Interviewer: A phenylalanine sits on a strand of our target, a DUF6355 family natural product biosynthesis protein from Allokutzneria. How does the nanobody meet it? Here are the sequences, each numbered sequentially.

Target: MRSSLKAAVTIATAVAAGAILTTTASAAPQSLSADLPYPCGHHTNNGSAYYGHCGPTDIRIRADYVSGGYTHYCVRANSNSFVGPTSVIRWSQYVDTNVSPQCHWLNPLR

Starting nanobody: QVQLQESGGGLVQAGGSLRLSCAASGSTSGINFMGWYRQAPGKQREFVAISDLEGGFYAGSVKGRFTISRDNAKNTVYLQMNSLEPEDTAVYYCNVYRGPTQYWGQGTQVTVSA

Computed backbone of the complex, before any changes:
Amino acid sequence: MRSSLKAAVTIATAVAAGAILTTTASAAPQSLSADLPYPCGHHTNNGSAYYGHCGPTDIRIRADYVSGGYTHYCVRANSNSFVGPTSVIRWSQYVDTNVSPQCHWLNPLR
Amino acid sequence: QVQLQESGGGLVQAGGSLRLSCAASGSTSGINFMGWYRQAPGKQREFVAISDLEGGFYAGSVKGRFTISRDNAKNTVYLQMNSLEPEDTAVYYCNVYRGPTQYWGQGTQVTVSA
């Protein structure tokens, strides 16, 4: 199975210099989410699909169904939200900042 | 905590119909997925149908015969089962996702006689 996460967290492996430097990771969408250890973008764990939103504004995402078709959800800024079981949700992705009434709000995991 | 109460099971002749109901109570905010699984004797539990807030999704074996729907004001999901066949005989379980956490009902027996 190919990993096709569109908004996956980019983790840069830093070279240690002088034994004091630690591995640094720089991910553009994760600027304010350092205390919430979740990948940015669509990710899955134990049969559940999540969307990790690492940006500072509420957004609309599209969730694609395994069976075809899609729906929209609203996601809070700087949140990790359950999108649905992977048996139902194939993928999810950013659409825009045009929240409600066009999407249902997801409850973040916190 | 979410509590689930199923109803509507029973005995029906092949070709008949039944409507299952499952009412969710307790901490129901954040429930986006409500659905149905079934388990026949000696078999693994299998997916039947699931609904998000906008539409329903079905196993291939029930597509066209079963319809899932919701009454959001009552936090209740329904499964309309038409054209029932003896192979639909099983205990049907309500399943709800509140976030990634799943809750299950006690099950309701559906028996379809030839």
């Amino acid at each position: 199975m190919r990993s096709s996460l569109k908004a996956a967290v980019t983790i840069a492996t830093a070279v240690a210099a002088g034994a004091i430097l630690t591995t640094t990771a720089s991910a553009a969408p994760q600027s304010l989410s350092a205390d919430l250890p979740y990948p940015c973008g669509h990710h899955t764990n134990n049969g559940s699909a999540y969307y990790g939103h690492c940006g500072p504004t509420d957004i609309r995402i599209r969730a694609d169904y395994v069976s075809g078709g899609y729906t929209h959800y609203c996601v809070r800024a700087n949140s990790n939200s359950f999108v649905g079981p992977t048996s139902v949700i194939r993928w999810s992705q950013y659409v825009d900042t045009n929240v409600s009434p066009q999407c249902h709000w997801l409850n973040p995991l916190r | 905590q979410v509590q689930l109460q199923e109803s509507g099971g029973g005995l029906v002749q092949a070709g008949g119909s039944l409507r299952l109901s499952c009412a969710a109570s307790g901490s129901t905010s954040g429930i986006n997925f409500m659905g149905w699984y079934r388990q026949a004797p000696g078999k693994q539990r299998e997916f039947v149908a699931i609904s998000d807030l906008e539409g329903g999704f079905y196993a291939g074996s029930v597509k066209g015969r079963f319809t899932i729907s919701r009454d959001n004001a009552k936090n209740t999901v329904y499964l309309q089962m038409n054209s029932l066949e003896p192979e639909d005989t099983a205990v049907y379980y309500c399943n709800v996702y509140r976030g990634p956490t799943q809750y299950w009902g006690q099950g309701t027996q559906v028996t379809v006689s030839a």

Designer: That residue is Phe82, and the binder's Phe33, Tyr97 and Pro100 gather around it. CDR2 reaches the target's Tyr65 and His104. Every structure and outcome here is computed, with no experimental confirmation. Each design is compared with its parent, the best so far.

Interviewer: What happens with Asp52 to Gln and Tyr97 to Trp in the binder?

Designer: Asp52 in CDR2 hydrogen-bonds to the target's Tyr65, and Tyr97 in CDR3 lies against Phe82 and Pro85. The modelled interface deteriorates. No reliable pose emerges, and neither substitution can be singled out.

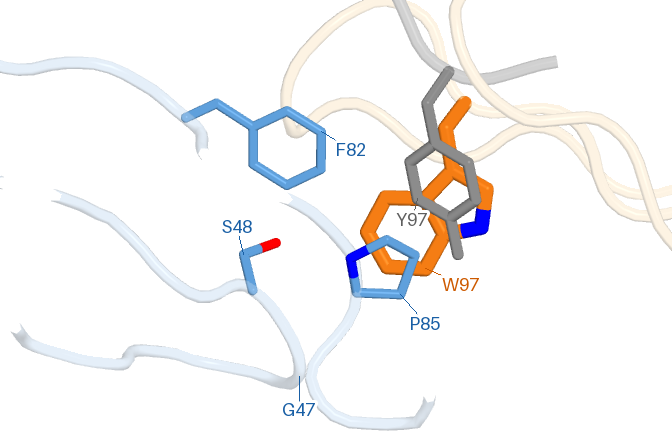
Tyr97 to Trp near Phe82 and Pro85, with the old side chain gray, the new one orange and target residues blue. In every panel, a dashed line is a polar contact in that particular model; the discussion ignores those that don't recur across predictions.

Interviewer: And Gly99 to Ser?

Designer: This CDR3 glycine only grazes the target's Phe82. The substitution is predicted to be very damaging, leaving the binder without a dependable placement. The loop may need glycine's backbone freedom, or lack room for a side chain.

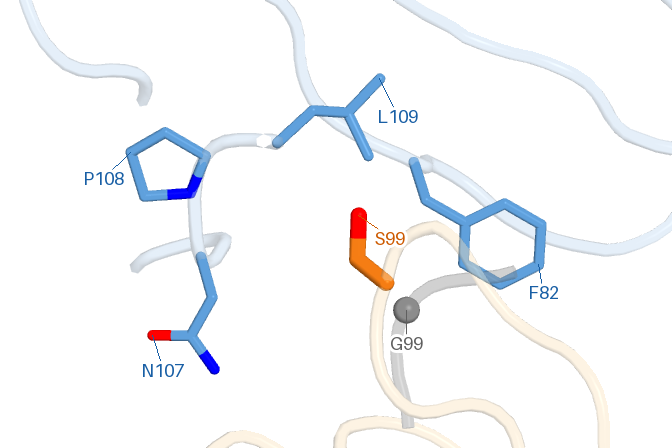
Gly99 to Ser near the target's Phe82 and Leu109.

Interviewer: What about its neighbor, Pro100 to Ile?

Designer: Pro100 rests among the target's Tyr50, Phe82 and Leu109. This design comes out far behind in the prediction, with an uncertain pose. Isoleucine is also nonpolar, so proline's compact ring and backbone restraint probably matter.

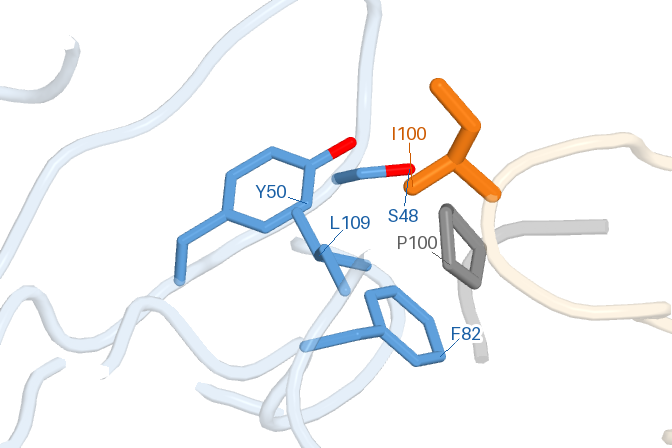
Pro100 to Ile beside the target's Tyr50, Phe82 and Leu109.

Interviewer: Suppose we combine Asn32 to Gly, Ile50 to Leu, Leu53 to Gln and Gly99 to Ser.

Designer: Ile50 contacts the target's Val88 and Leu53 its His104, while Asn32 and Gly99 brush Leu106 and Phe82 respectively. The design is predicted to bind much more weakly, and has no settled pose. Ser99 alone could account for that, so we learn little about the others.

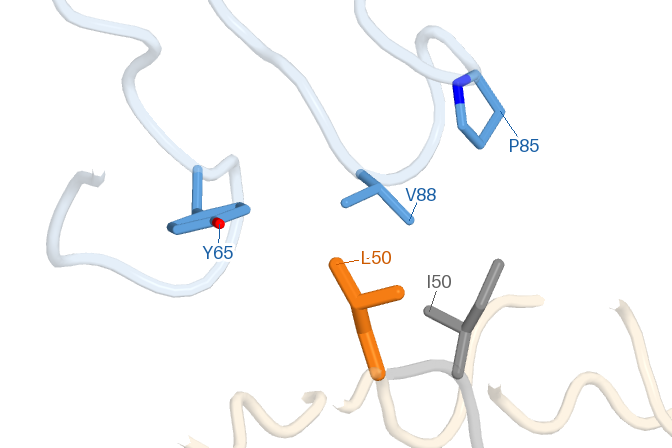
Ile50 to Leu near the target's Tyr65, Pro85 and Val88.

Interviewer: How about Phe33 to Tyr, Leu53 to Tyr, Glu54 to Ser and Tyr97 to Phe?

Designer: Phe33 in CDR1 covers the target's Phe82 through Pro85, plus Val88 and Ile89. Leu53 and Glu54 meet His104, the latter with a hydrogen bond, and Tyr97 meets Phe82 and Pro85. The set is predicted to be tolerated, about level with the parent, which stays.

Tyr33 gives up Val88 and Ile89 but hydrogen-bonds to Val83's backbone, and Ser54 bonds to Tyr65. Tyr53 and Phe97 keep their predecessors' partners, suggesting that the hydroxyl at 97 is dispensable here.

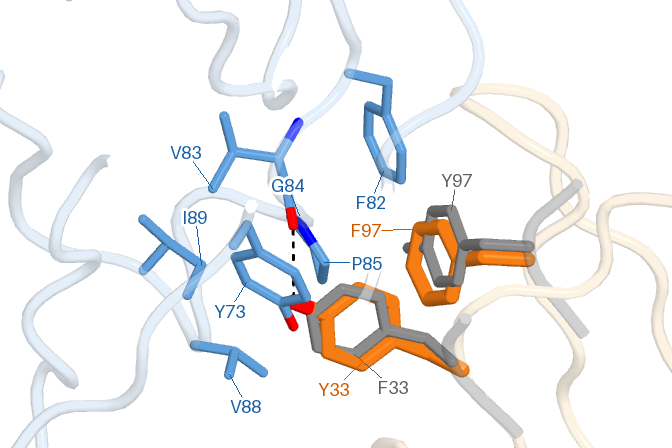
Phe33 to Tyr and Tyr97 to Phe around the target's Phe82 and Pro85.

Interviewer: What does Tyr97 to Ala do?

Designer: It removes the ring lying on the target's Phe82 and Pro85, and is expected to reduce affinity sharply. No convincing complex forms in the model, presumably because a methyl group cannot cover that surface.

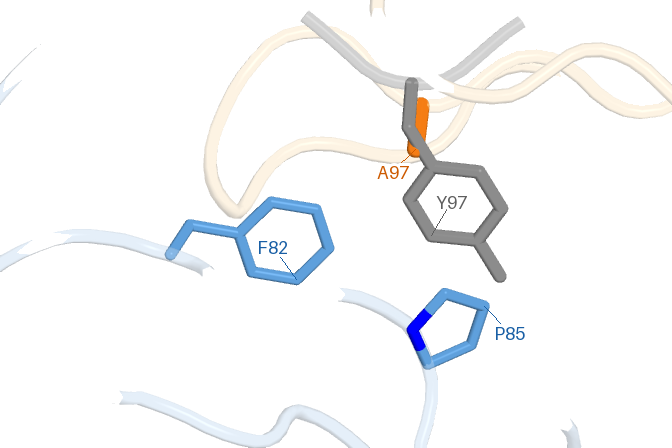
Tyr97 to Ala beside the target's Phe82 and Pro85.

Interviewer: And Tyr97 to His?

Designer: A different ring takes over the place by Phe82 and Pro85. The modelled interface deteriorates badly, and the pose is unresolved. Histidine is smaller and more polar, which likely suits this hydrophobic patch poorly.

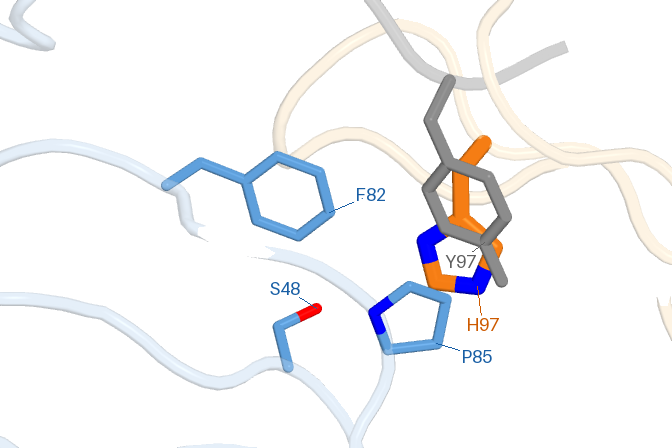
Tyr97 to His near the target's Ser48, Phe82 and Pro85.

Interviewer: What about Phe33 to Leu?

Designer: Phe33 spans the target's strand from Phe82 to Pro85 and the loop beyond. Leucine comes out far behind in the prediction, without a trustworthy pose. A broad, flat ring seems necessary on this surface.

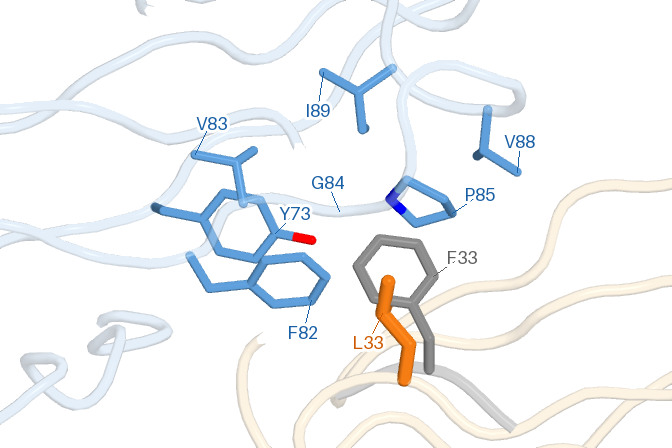
Phe33 to Leu by the target's Phe82 through Pro85, Val88 and Ile89.

Interviewer: How does Phe33 to Trp fare with Asp52 to Gln?

Designer: Phe33 covers that same stretch, and Asp52 bonds to the target's Tyr65. The modelled interface improves, making this the new parent.

Trp33 lies on Phe82, Gly84, Pro85 and Val88, while Gln52 just reaches Tyr73. The binder's framework Phe47 now meets Ser87, and Tyr97 and Pro100 gain hydrogen bonds to Gly47 and Ser48 respectively, though Glu54 loses its bond to His104. The larger ring may seat the binder better, but its contribution is not isolated.

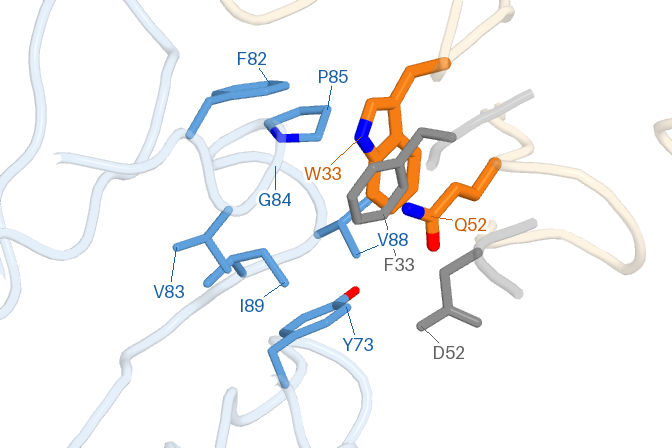
Phe33 to Trp and Asp52 to Gln near the target's Tyr73, Phe82 and Val88.

Interviewer: From there, what of Gly30 to Ser with Tyr97 to Trp?

Designer: Gly30 has no lasting target contact. Tyr97 touches Phe82 and Pro85 and bonds to Gly47's backbone. The pair is predicted to be damaging. Ser30 stays clear of the target, and Trp97 adds packing against Gly47 and Ser48 but lacks the hydrogen bond. That loss might matter, as might serine's effect on CDR1.

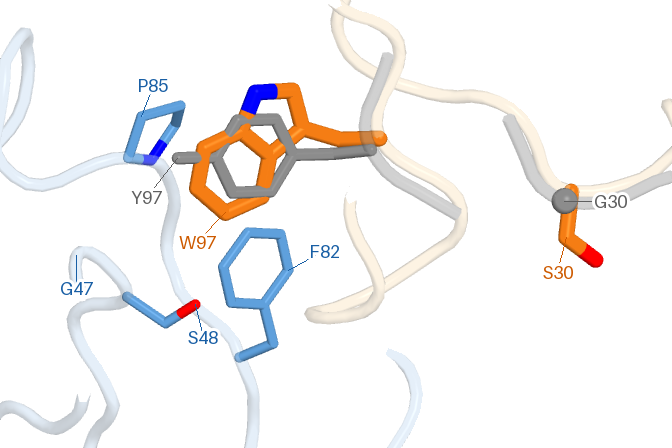
Tyr97 to Trp and Gly30 to Ser, with the target's Gly47, Ser48, Phe82 and Pro85.

Interviewer: And Tyr97 to Trp alongside Asn32 to Asp, Gly55 to Leu and Phe57 to His?

Designer: Tyr97 sits as before. Asn32 skims the target's Phe82, Gly55 has no regular partner, and Phe57 contacts Tyr65 and Val88. This combination is expected to enhance affinity, and becomes the parent.

Trp97 and His57 keep the old packing, Leu55 grazes Tyr65, and Asp32 stands clear. Gln52 now hydrogen-bonds to Tyr73 and Leu53 meets His104, although CDR3 loses bonds to Asn46 and Ser48. Since Trp97 also appears in weaker designs, a better CDR2 fit is a plausible explanation.

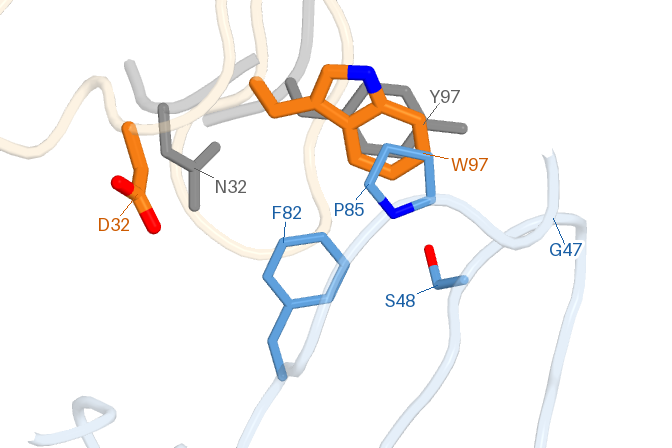
Tyr97 to Trp and Asn32 to Asp, with the target's Phe82 and Pro85.

Interviewer: What about Tyr58 to Lys?

Designer: Tyr58 in CDR2 makes only glancing contact with the target's Ser67. The substitution is predicted to be advantageous and is carried forward. Lys58 has no persistent partner, so any effect is probably indirect. The binder's Ile50 picks up Val88 and Leu55 gains Thr71 and Tyr73, while Leu53 leaves His104 and His57 leaves Val88.

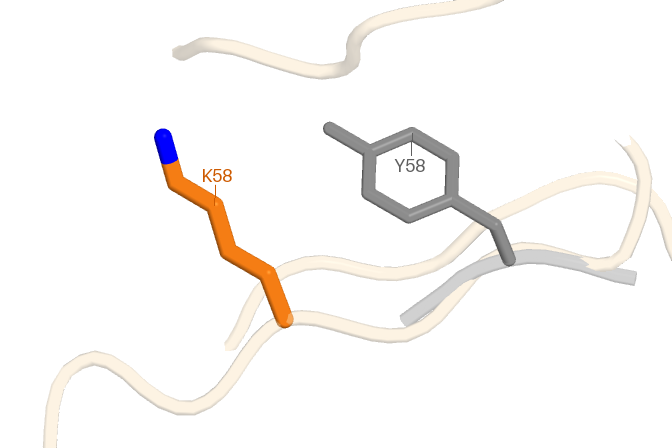
Tyr58 to Lys, with the old binder laid onto the new pose and no target residue close enough to draw.

Interviewer: Take Gly99 to Leu with Gln102 to Arg.

Designer: Gly99 lightly touches the target's Phe82, and Gln102 in CDR3 hydrogen-bonds to Asn46's backbone. The modelled interface deteriorates markedly. Arg102 keeps that bond, Trp97 gains one to Ser48, and Leu99 reaches Phe82 and Leu109. However, Pro100 loses Tyr50, Phe82 and a bond to Ser48. Leucine may be displacing the proline, though arginine could contribute.

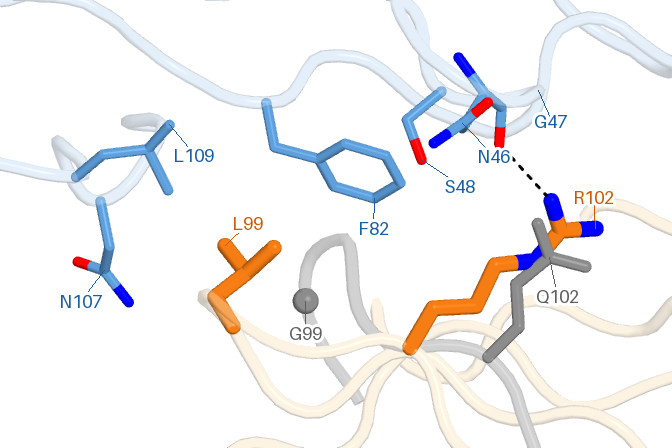
Gln102 to Arg and Gly99 to Leu near the target's Asn46, Phe82 and Leu109.

Interviewer: And Gln52 to Tyr with Gln102 to Leu?

Designer: The glutamines hydrogen-bond to the target's Tyr73 and Asn46 respectively. The design is predicted to bind far more weakly, with no credible pose. Leucine's side chain cannot hydrogen-bond, and tyrosine may crowd Tyr73. Either could be responsible.

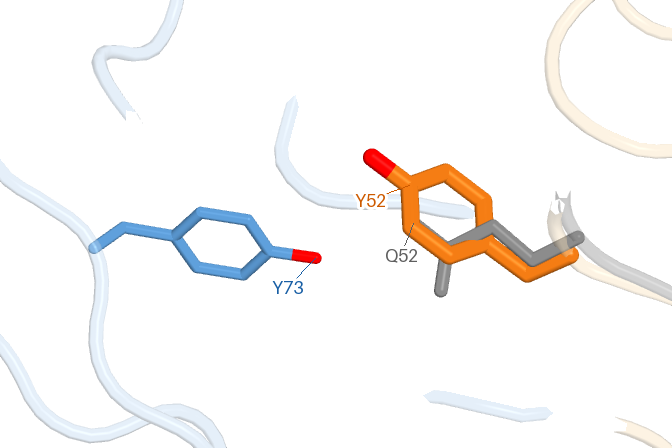
Gln52 to Tyr beside the target's Tyr73, with the variant laid onto the parent's pose.

Interviewer: What happens with Ser29 to Phe and Trp97 to Met?

Designer: Ser29 in CDR1 has no stable target contact, while Trp97 lies against Gly47, Ser48, Phe82 and Pro85. The pair comes out ahead in the prediction and becomes the parent.

Met97 keeps Phe82 and Pro85, and Phe29 finds no steady partner. The pose shifts, bringing the binder's Ile31 onto Tyr73 and Leu106 and giving Trp33 a hydrogen bond to Val83's backbone. Its Tyr37, Ile50 and Leu55 lose Ser87, Val88 and Thr71 respectively. Flexible, nonpolar methionine may permit this reseating, but Phe29 could also reshape CDR1.

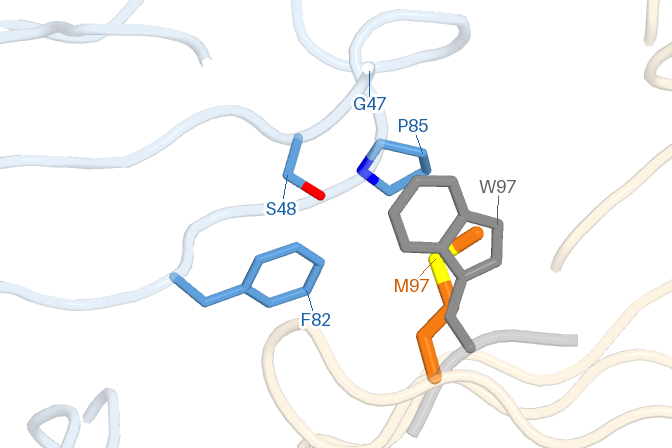
Trp97 to Met near the target's Gly47, Ser48, Phe82 and Pro85.

Interviewer: How about Trp33 to Phe with Gly99 to Tyr?

Designer: Trp33 covers the target's Phe82, Gly84, Pro85, Val88 and Ile89 and bonds to Val83, while Gly99 skims Phe82. The pair is expected to reduce affinity greatly, and the pose becomes doubtful. Phenylalanine cannot make that bond, but it serves in the starting design, so I suspect the bulk at 99 more.

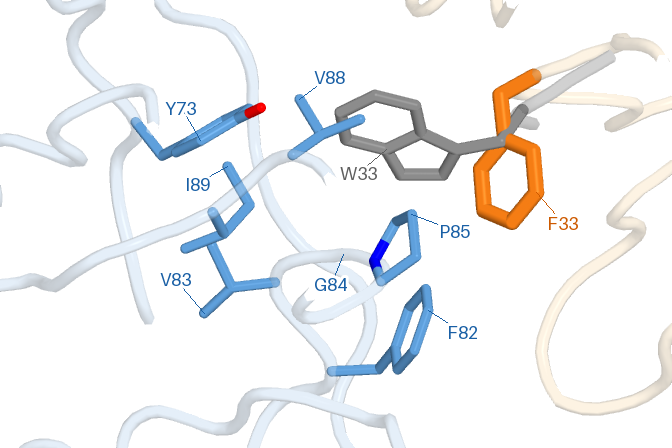
Trp33 to Phe by the target's Phe82 through Pro85, with the variant laid onto the parent's pose.

Interviewer: And Trp33 to Ser with Leu53 to Phe?

Designer: Trp33 holds that same patch, and Leu53 now contacts the target's Tyr73 and His104. These are predicted to be severely damaging, with no clear placement. Losing the ring at 33 is the likelier cause, since an earlier design accommodates tyrosine at 53.

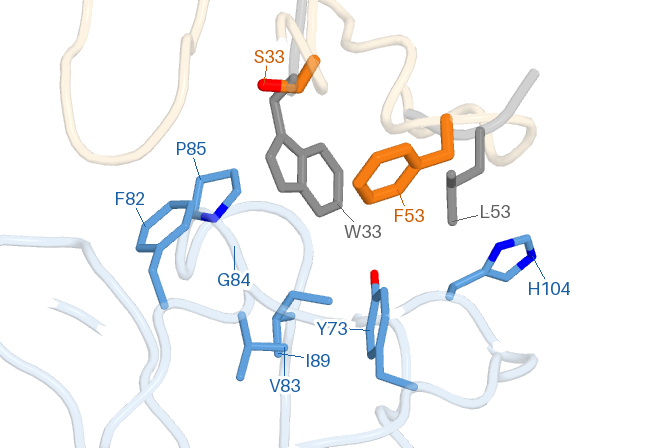
Trp33 to Ser and Leu53 to Phe near the target's Tyr73, Phe82 and His104, with the variant laid onto the parent's pose.

Interviewer: Which design is best overall?

Designer: The one carrying Phe29, Asp32, Trp33, Gln52, Leu55, His57, Lys58 and Met97. It comes out far ahead of the start in the prediction, with a confidently modelled interface.

Final nanobody: QVQLQESGGGLVQAGGSLRLSCAASGSTFGIDWMGWYRQAPGKQREFVAISQLELGHKAGSVKGRFTISRDNAKNTVYLQMNSLEPEDTAVYYCNVMRGPTQYWGQGTQVTVSA

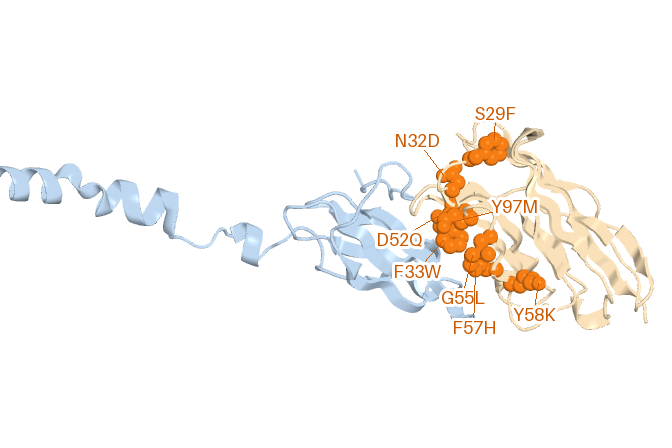
The final complex, target pale blue and binder pale orange, with side chains that differ from the start as orange spheres.

Interviewer: So what does this target want from a binder?

Designer: The predictions favor nonpolar cover around its Phe82. That means a large aromatic at binder position 33, with tryptophan also bonding to Val83's backbone, and a sizable hydrophobic residue at 97, which need not be aromatic. They favor glycine at 99 and proline at 100, against the target's Tyr50, Phe82 and Leu109.

Around that core, the best model has Gln52 bonding to Tyr73, Ile31 and Leu53 packing beside it, Leu55 and His57 on Tyr65, and Phe47 on Ser87 and Val88, though these roles are not tested singly. The predictions argue against a non-aromatic residue at 33, alanine or histidine at 97, replacing Pro100, and adding a side chain at 99.